The target here is sulfiredoxin from the fungus *Wallemia*, a member of the enzyme family that repairs over-oxidized peroxiredoxins. The binder is an antibody Fv, made of a heavy-chain domain (VH) and a light-chain domain (VL). Structures and outcomes alike come from computer modelling; they are likely, but nothing here has been measured.

Target sequence: MTTLPNTSVFQASERSDNVHDEEVPMRVINRPFPPELDEAKVERFMRDYEEGDTFTPIEIWRARNAQGQSFYFSFGGCHRYEAAKRLKRETIRSRIVDVPSTTIRAHLGTSSPV
Starting design, VH and VL: VH: EVQLVESGGGLVQPGGSLRLSCAASGFEIKSAPIHWVRQAPGKGLEWVAYIIRSIGFTSYADSVKGRFTISADTSKNTAYLQMNSLRAEDTAVYYCAREGSSSSGSGRPLSSYRFDYWGQGTLVTVSS VL: DIQMTQSPSSLSASVGDRVTITCRASQSIDDYLAWYQQKPGKAPKLLIYSASTLASGVPSRFSGSRSGTDFTLTISSLQPEDFATYYCQQSDGNRFTFGQGTKVEIK

Here is the predicted structure of the unmutated complex.
Amino acid sequence: MTTLPNTSVFQASERSDNVHDEEVPMRVINRPFPPELDEAKVERFMRDYEEGDTFTPIEIWRARNAQGQSFYFSFGGCHRYEAAKRLKRETIRSRIVDVPSTTIRAHLGTSSPV
Amino acid sequence: EVQLVESGGGLVQPGGSLRLSCAASGFEIKSAPIHWVRQAPGKGLEWVAYIIRSIGFTSYADSVKGRFTISADTSKNTAYLQMNSLRAEDTAVYYCAREGSSSSGSGRPLSSYRFDYWGQGTLVTVSS
Amino acid sequence: DIQMTQSPSSLSASVGDRVTITCRASQSIDDYLAWYQQKPGKAPKLLIYSASTLASGVPSRFSGSRSGTDFTLTISSLQPEDFATYYCQQSDGNRFTFGQGTKVEIK
Repeated sequence: MTTLPNTSVFQASERSDNVHDEEVPMRVINRPFPPELDEAKVERFMRDYEEGDTFTPIEIWRARNAQGQSFYFSFGGCHRYEAAKRLKRETIRSRIVDVPSTTIRAHLGTSSPV
Repeated sequence: EVQLVESGGGLVQPGGSLRLSCAASGFEIKSAPIHWVRQAPGKGLEWVAYIIRSIGFTSYADSVKGRFTISADTSKNTAYLQMNSLRAEDTAVYYCAREGSSSSGSGRPLSSYRFDYWGQGTLVTVSS
Repeated sequence: DIQMTQSPSSLSASVGDRVTITCRASQSIDDYLAWYQQKPGKAPKLLIYSASTLASGVPSRFSGSRSGTDFTLTISSLQPEDFATYYCQQSDGNRFTFGQGTKVEIK
């Protein structure tokens, strides 16, 4: 099965033209699981950032709580995220995918804010 | 020549509704977070809400959550604050403000959560 | 929820005085603190961001510093145009809080 962008997680009838990359503020991204990091890879990505490289966008799952407020989750892209975090970047290039709140609850259980 | 102009303030009865507008020029509102900050007469500043239009993110102060809704229309380059169930304590001058970003060359500086441009404010009076 | 305790609430000073205003955060906020100046009938104006960085066009007599959760705005030699109310403002990522304000008045 393809990963998180697979439309089986996101209802096809709700597909939109929201597949464009966005610069997402790091402060709004929830990463609920500890990253598994290779330090040499993180350091290489940090140098690439400083050289102006454009990375593949990290995937962000967007879900809404019962009040309609949106939440933003990242489960992959740990090296790109960590490199951006260490460089104290304000934003990270991301691809936002709408998912049902039930999908987030399945991953986080009682820790889910949605 | 960044400019923000608020409008829509006025007198309203408790329990009423009002919609404020923040018309932006000199930048695109999708490119920066937009905030509402209010100041009751003779009082300090109170942050109300903000929106990051490009990603649909919103955040609200507890004092207004559930009653106020922030939104933005990129075709009109305008942000809005829909205020419902208004109370006397909502009486204030309402400012809109742009959140600035750092631009220090090759290295990104610390994220700064600052309001670099403000509108003139619009007065909302909730009279019982 | 982060509380910002700003002190003093007011002070009287003369032109040429060194003025110090303090904000204390109820928990760590890193350097995510800004200072604003507001004159009567006007919108606030940004002075300092990231705790110590001067905003564009702000005179060098203004400075900001941090010690843990204590933040200080200093005006090294007060000028007539500096009589105003000053606010600190923090962000914890999604929420924003202002201090209560410090009114700086002519003595």

Residues are numbered sequentially along each chain. In the starting model, the target's Arg27 is a hub. VH Tyr50 hydrogen-bonds to it and packs against it, VH Glu99 forms a salt bridge with it, VH Tyr113 packs on it, and the backbone of VL Gly93 bonds to it. Beside this hub, CDR-H2 lays VH Ile52, Ile55 and Phe57 over a largely nonpolar patch that includes target Pro25, Val28 and Tyr72. CDR-H3 reaches the charged loop Lys88-Arg89-Glu90: VH Ser102 bonds to Glu90, Leu110 packs on Lys88, and Arg108 lies near the like-charged Arg89. This design is the first incumbent, and every candidate is built from the incumbent of its moment.

**Candidate 1: VH position 57**

The effect of VH F57L on predicted binding is strongly negative, so the incumbent stays. Phe57, in CDR-H2, packs on target Val28 and Tyr72, and its backbone hydrogen-bonds to Tyr72. The model finds no reliable placement for the variant. Leucine is smaller and lacks the aromatic ring, which probably leaves the patch less well covered.

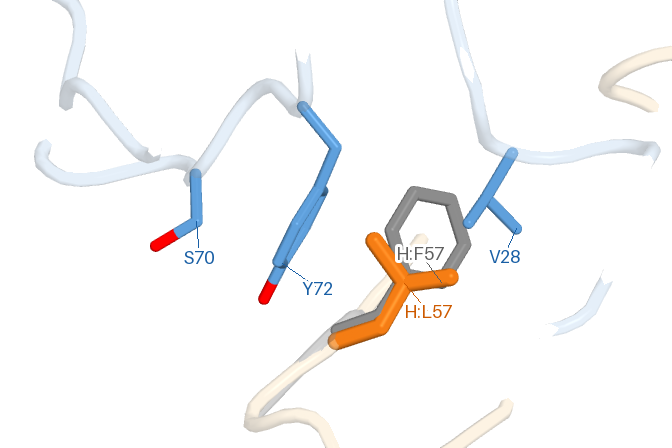
VH F57L in close-up, with the old side chain gray, the new one orange and target residues Val28, Ser70 and Tyr72 blue. In every panel, a dashed line is a polar contact in that particular model; the text counts only contacts that most of the models share.

**Candidate 2: CDR-H2 and CDR-H3 together**

For VH F57L, S59Y, S102G and P109E, the predicted outcome is a large loss of affinity, and the incumbent holds. Ser102 gives up a side chain that hydrogen-bonds to target Glu90, while Ser59 and Pro109 had only slight contact with Gln69 and Lys88. The new contacts cannot be read with confidence. F57L alone is already predicted to be harmful, so it may account for much of the loss; the other three edits cannot be judged separately.

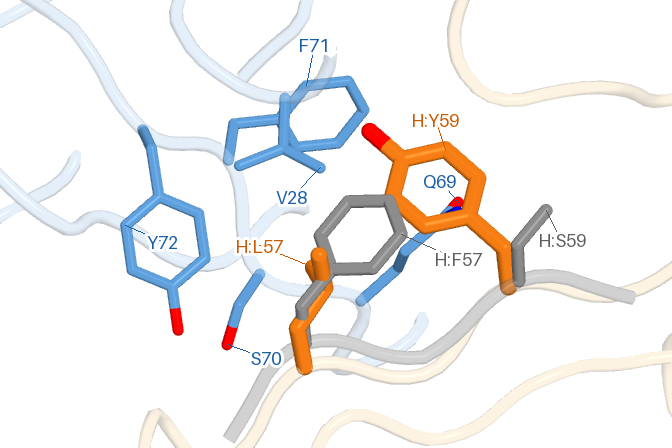
VH F57L and S59Y, with target residues Val28, Gln69, Ser70, Phe71 and Tyr72.

**Candidate 3: four positions across both chains**

VH S54G, L110G and Y113D with VL G93S leave the binder's predicted hold on the target much looser than the incumbent's, which is kept. Leu110 had packed on target Lys88 and Tyr113 on Arg27, while the backbone of VL Gly93 bonded to Arg27; Ser54 only grazed Glu22. No trustworthy pose emerges. Glycine at 110 and aspartate at 113 offer less bulk for packing, a likely but unproven cause.

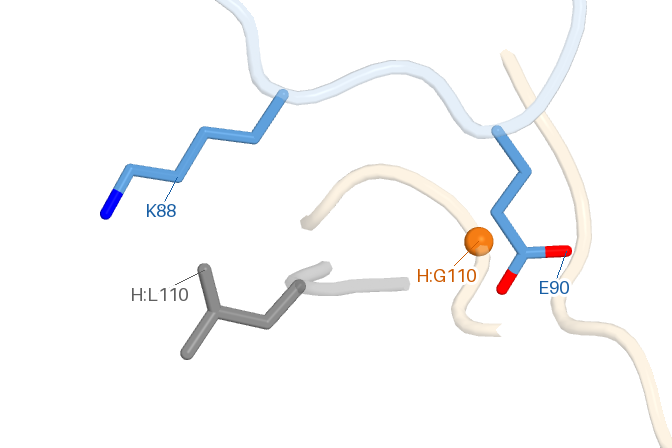
VH L110G placed on the earlier pose, with target residues Lys88 and Glu90.

**Candidate 4: VH positions 102 and 113**

The variant with VH S102D and Y113H is predicted to bind the target worse, and the incumbent remains. Ser102 had bonded to target Glu90 through both backbone and side chain, and Tyr113 had packed on Arg27. The replacement contacts are uncertain. Aspartate at 102 would bring a negative charge towards Glu90, so repulsion is a plausible reason, though Y113H may contribute.

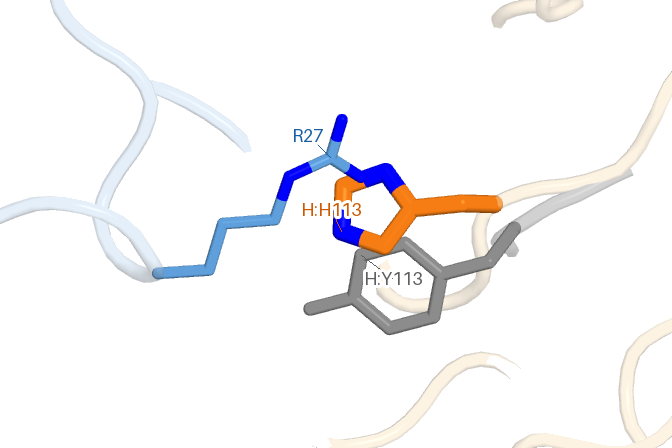
VH Y113H placed on the earlier pose, with target residue Arg27.

**Candidate 5: CDR-H2 with one VL edit**

Predicted affinity following VH S54T, F57Y and S59N with VL F96Y turns out far lower, so nothing is carried forward. Three of these residues make only marginal contact: Ser54 with target Glu22, Ser59 with Gln69 and VL Phe96 with Arg27. Phe57 is the substantial one. Tyrosine keeps the ring but adds a polar hydroxyl, which may suit the patch at Val28 and Tyr72 poorly. The variant's pose is too uncertain to confirm this.

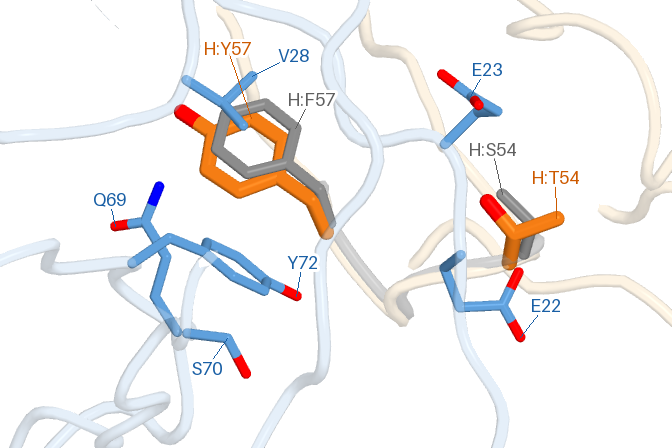
VH F57Y and S54T placed on the earlier pose, with target residues Glu22, Glu23, Val28, Gln69, Ser70 and Tyr72.

**Candidate 6: around the Arg27 hub**

The effect of VH Y50K, F57Y and S101P with VL G93M on predicted binding is strongly negative; the incumbent is unchanged. Tyr50 had both bonded to and packed on target Arg27. Lysine would set one positive charge against another, a likely source of trouble. Phe57 and VL Gly93 also held established contacts, Ser101 only a slight one with Glu90, and the model cannot show what replaces them.

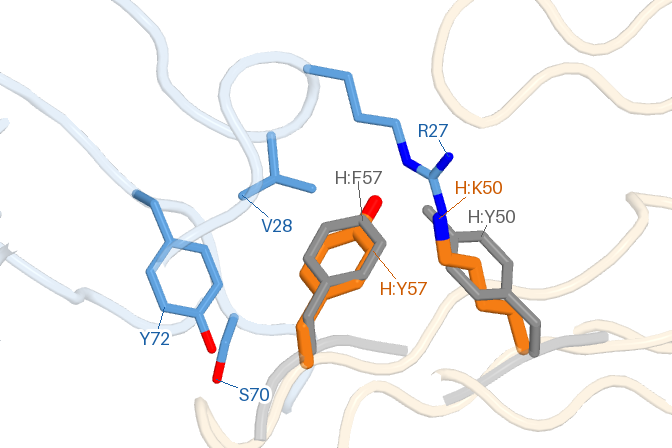
VH F57Y and Y50K placed on the earlier pose, with target residues Arg27, Val28, Ser70 and Tyr72.

**Candidate 7: VH position 113**

For VH Y113I, the predicted outcome is essentially no change in affinity, and the incumbent is retained. Isoleucine still packs on target Arg27, as tyrosine did. The pose shifts, and the side chain of VL Asn94 gains a hydrogen bond to the backbone of Arg27. Keeping a sizeable nonpolar surface here probably preserves most of what the tyrosine provided.

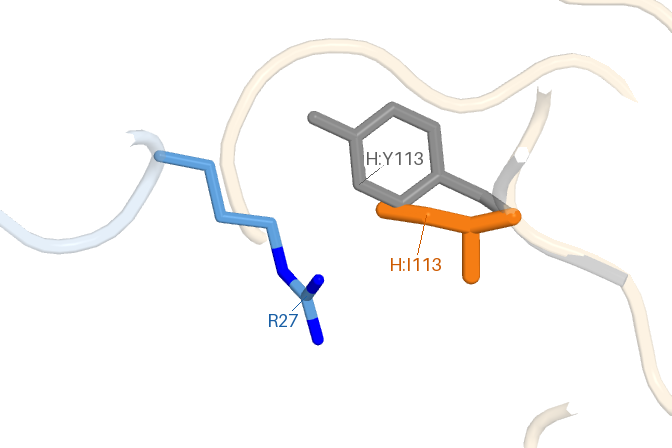
VH Y113I, with target residue Arg27.

**Candidate 8: the CDR-H3 tip and VL position 92**

VH S106R, G107Y and P109R with VL D92Y leave the predicted hold on the target tighter, and this becomes the new incumbent. Ser106 had grazed target Glu50, and Gly107 had touched nothing steadily. Now the Arg106 side chain bonds to the backbone of Glu51 and packs on Gly52, while Tyr107 packs on Tyr49 and Glu50 and bonds to the backbone of Glu50. Elsewhere, VH Tyr113 adds packing on Glu90, and VL Asn94 gains bonds to Arg27. Arg109 barely meets Lys88, and VL Tyr92 has no steady contact. Longer side chains at the tip probably help by reaching more of the target, but the four edits share the credit.

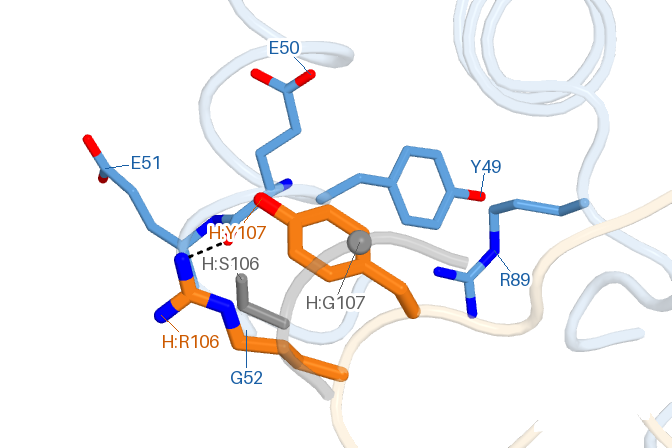
VH G107Y and S106R, with target residues Tyr49, Glu50, Glu51, Gly52 and Arg89.

**Candidate 9: VH positions 56 and 112**

The variant with VH G56D and S112G is predicted to bind the target better, and it becomes the incumbent. Gly56 had only brushed the target; Asp56 forms a salt bridge with Arg64, and its backbone bonds to Ser70. Against this, Ser112 loses its bond to Glu90, and VL Asn94 loses one to the Arg27 side chain. The new pairing of opposite charges probably outweighs the losses, though the two edits were not separated.

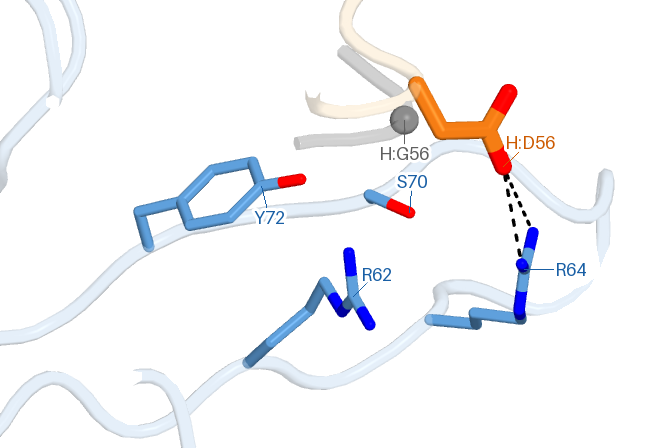
VH G56D, with target residues Arg62, Arg64, Ser70 and Tyr72.

**Candidate 10: smaller side chains in VH and VL**

Predicted affinity following VH D56G and Y107L with VL D30G and Y32G turns out far lower, so the incumbent stands. The salt bridges from VH Asp56 to target Arg64 and from VL Asp30 to Lys88 both disappear, as does the packing of Tyr107 on Arg89. VL Tyr32 had only grazed Lys88. Losing two charge pairs is the likeliest reason, but no single edit can be blamed.

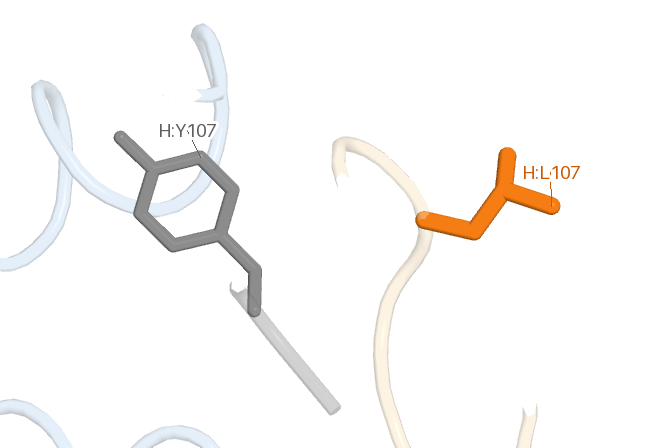
VH Y107L, a position with no target residue close enough to be drawn.

**Candidate 11: VH position 114**

The effect of VH R114Y on predicted binding is positive, and the variant becomes the incumbent. Yet residue 114, in CDR-H3, has no steady target contact before or after. VL Asp30 gains packing on Lys88, while VH Ser102 loses a bond to Glu90 and Tyr107 its packing on Arg89. These mixed changes do not explain the gain.

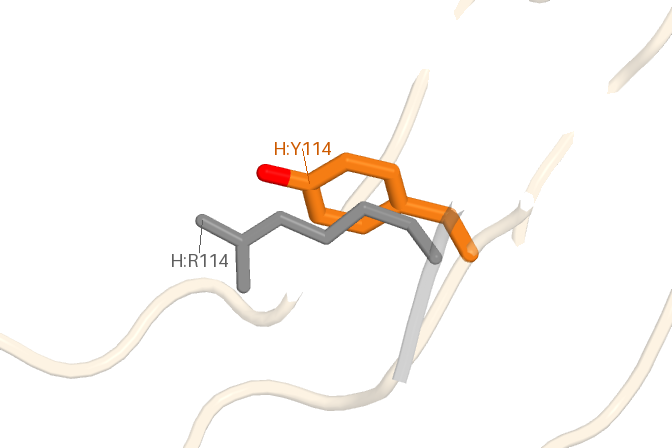
VH R114Y, a position with no target residue close enough to be drawn.

**Candidate 12: the Lys88 and Arg27 contacts**

For VH R109L and Y113V with VL D30N and N94R, the predicted outcome is a loss of affinity, and the incumbent stays. Leu109 only grazes the loop where Arg109 had packed on Lys88. Val113 still packs on Arg27 but no longer on Glu90. VL Arg94 keeps a bond to the backbone of Arg27 and adds others at Ile29 and Asn30. VL Asn30, however, loses all steady contact with Lys88; removing its negative charge is a probable contributor, within a pose that shifts overall.

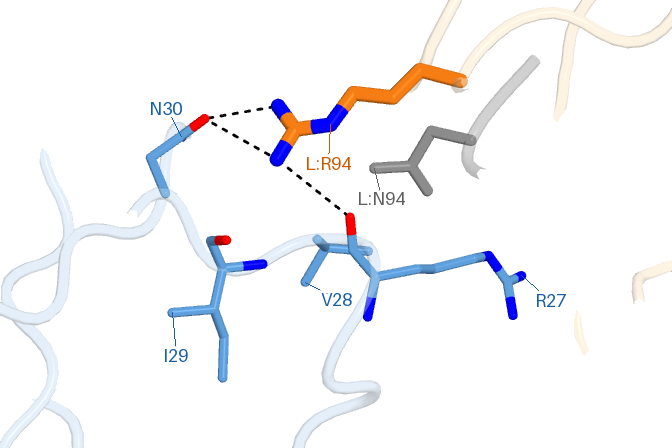
VL N94R, with target residues Arg27, Val28, Ile29 and Asn30.

**Candidate 13: VH positions 107 to 110**

VH Y107G, R108G, R109T and L110P leave the predicted hold on the target much looser, and the incumbent is kept. Arg109 loses its packing on Lys88, and position 110 loses both its backbone-to-backbone bond with Lys88 and its packing on Glu90. VH Ser101 also drops its bond to Glu90. Tyr107 and Arg108 had made only slight contact. The smaller side chains probably leave this loop poorly gripped.

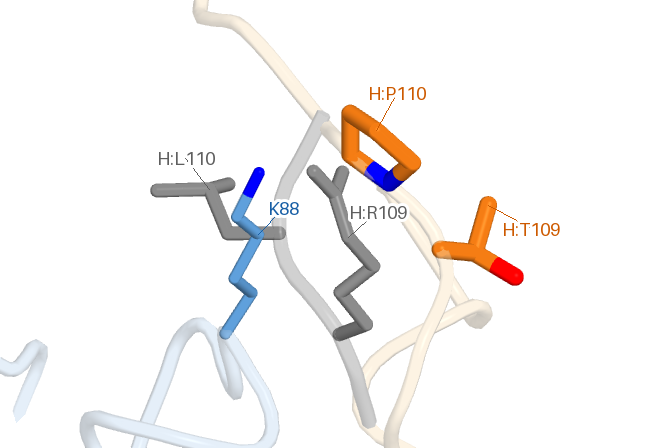
VH R109T and L110P, with target residue Lys88.

**Candidate 14: VH positions 52 and 55**

The variant with VH I52P and I55Y is predicted to bind the target far worse, so the incumbent remains. Ile55 packs on target Pro25, Val28 and Tyr72, and its backbone bonds to Tyr72; Ile52 touches the same area lightly. The new pose is unreliable. Tyrosine may be too large and polar for the space isoleucine fills, but I52P could matter as well.

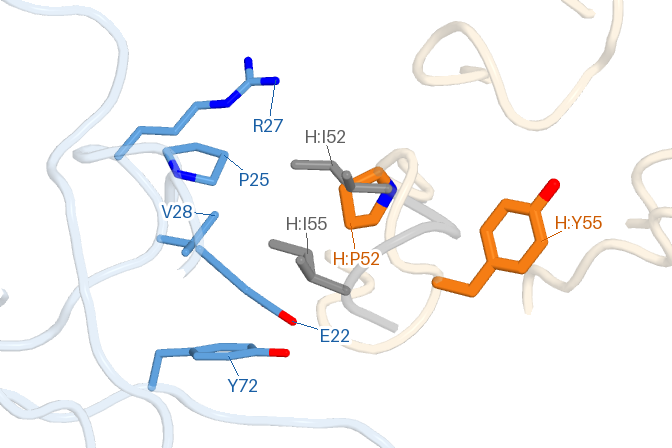
VH I55Y and I52P placed on the earlier pose, with target residues Glu22, Pro25, Arg27, Val28 and Tyr72.

**Candidate 15: the hub and position 109**

Predicted affinity following VH Y50R, I52A, E99S and R109K turns out far lower, and the incumbent is unchanged. Tyr50 and Glu99 are both main partners of target Arg27. Replacing them adds a positive charge beside that arginine and removes the negative one that paired with it, a likely cause of the loss. The modelled pose is too unsure to show more, and the parts played by I52A and R109K remain unknown.

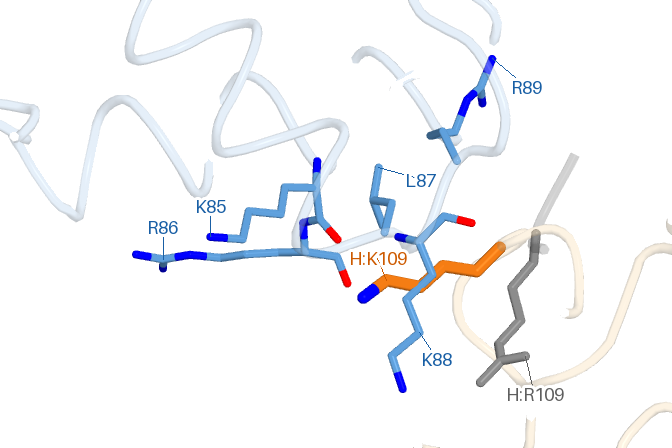
VH R109K placed on the earlier pose, with target residues Lys85, Arg86, Leu87, Lys88 and Arg89.

**The final design and what the target wants**

The overall best is the incumbent set by candidate 11. It carries VH G56D, S106R, G107Y, P109R, S112G and R114Y with VL D92Y, and is predicted to bind far better than the start, through an interface modelled with moderate confidence.

Final design, VH and VL: VH: EVQLVESGGGLVQPGGSLRLSCAASGFEIKSAPIHWVRQAPGKGLEWVAYIIRSIDFTSYADSVKGRFTISADTSKNTAYLQMNSLRAEDTAVYYCAREGSSSSGRYRRLSGYYFDYWGQGTLVTVSS VL: DIQMTQSPSSLSASVGDRVTITCRASQSIDDYLAWYQQKPGKAPKLLIYSASTLASGVPSRFSGSRSGTDFTLTISSLQPEDFATYYCQQSYGNRFTFGQGTKVEIK

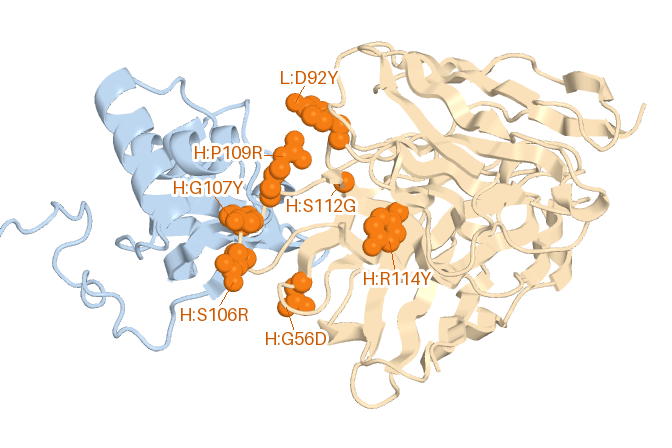
The whole final complex, with the target pale blue, the binder pale orange and the side chains that differ from the start shown as orange spheres.

The predictions favor a binder that surrounds target Arg27 with an aromatic residue at VH 50 and a negative charge at VH 99; added positive charge at 50 appears only in groups that fare badly. At VH 113, tyrosine and isoleucine serve about equally well, so packing surface seems to matter more than an aromatic ring. Histidine, aspartate and valine there appear only in losing groups.

Over the patch at Val28 and Tyr72, the predictions favor phenylalanine at VH 57. Leucine alone is costly, and tyrosine is doubtful. Isoleucine at VH 55 looks worth keeping. Aspartate suits VH 56, facing Arg64, and VL 30, facing Lys88, though both lessons rest on grouped edits.

Near Lys88 and Glu90, the safer course is to keep VH Leu110 and Arg109, and to avoid adding negative charge at VH 102. Arg109 packs on Lys88 despite their like charges, so charge alone does not settle every position. Nor do contacts: the benefit of Tyr114 remains unexplained, and the contacts first modelled for Arg106 and Tyr107 are not among the steady ones in the final pose.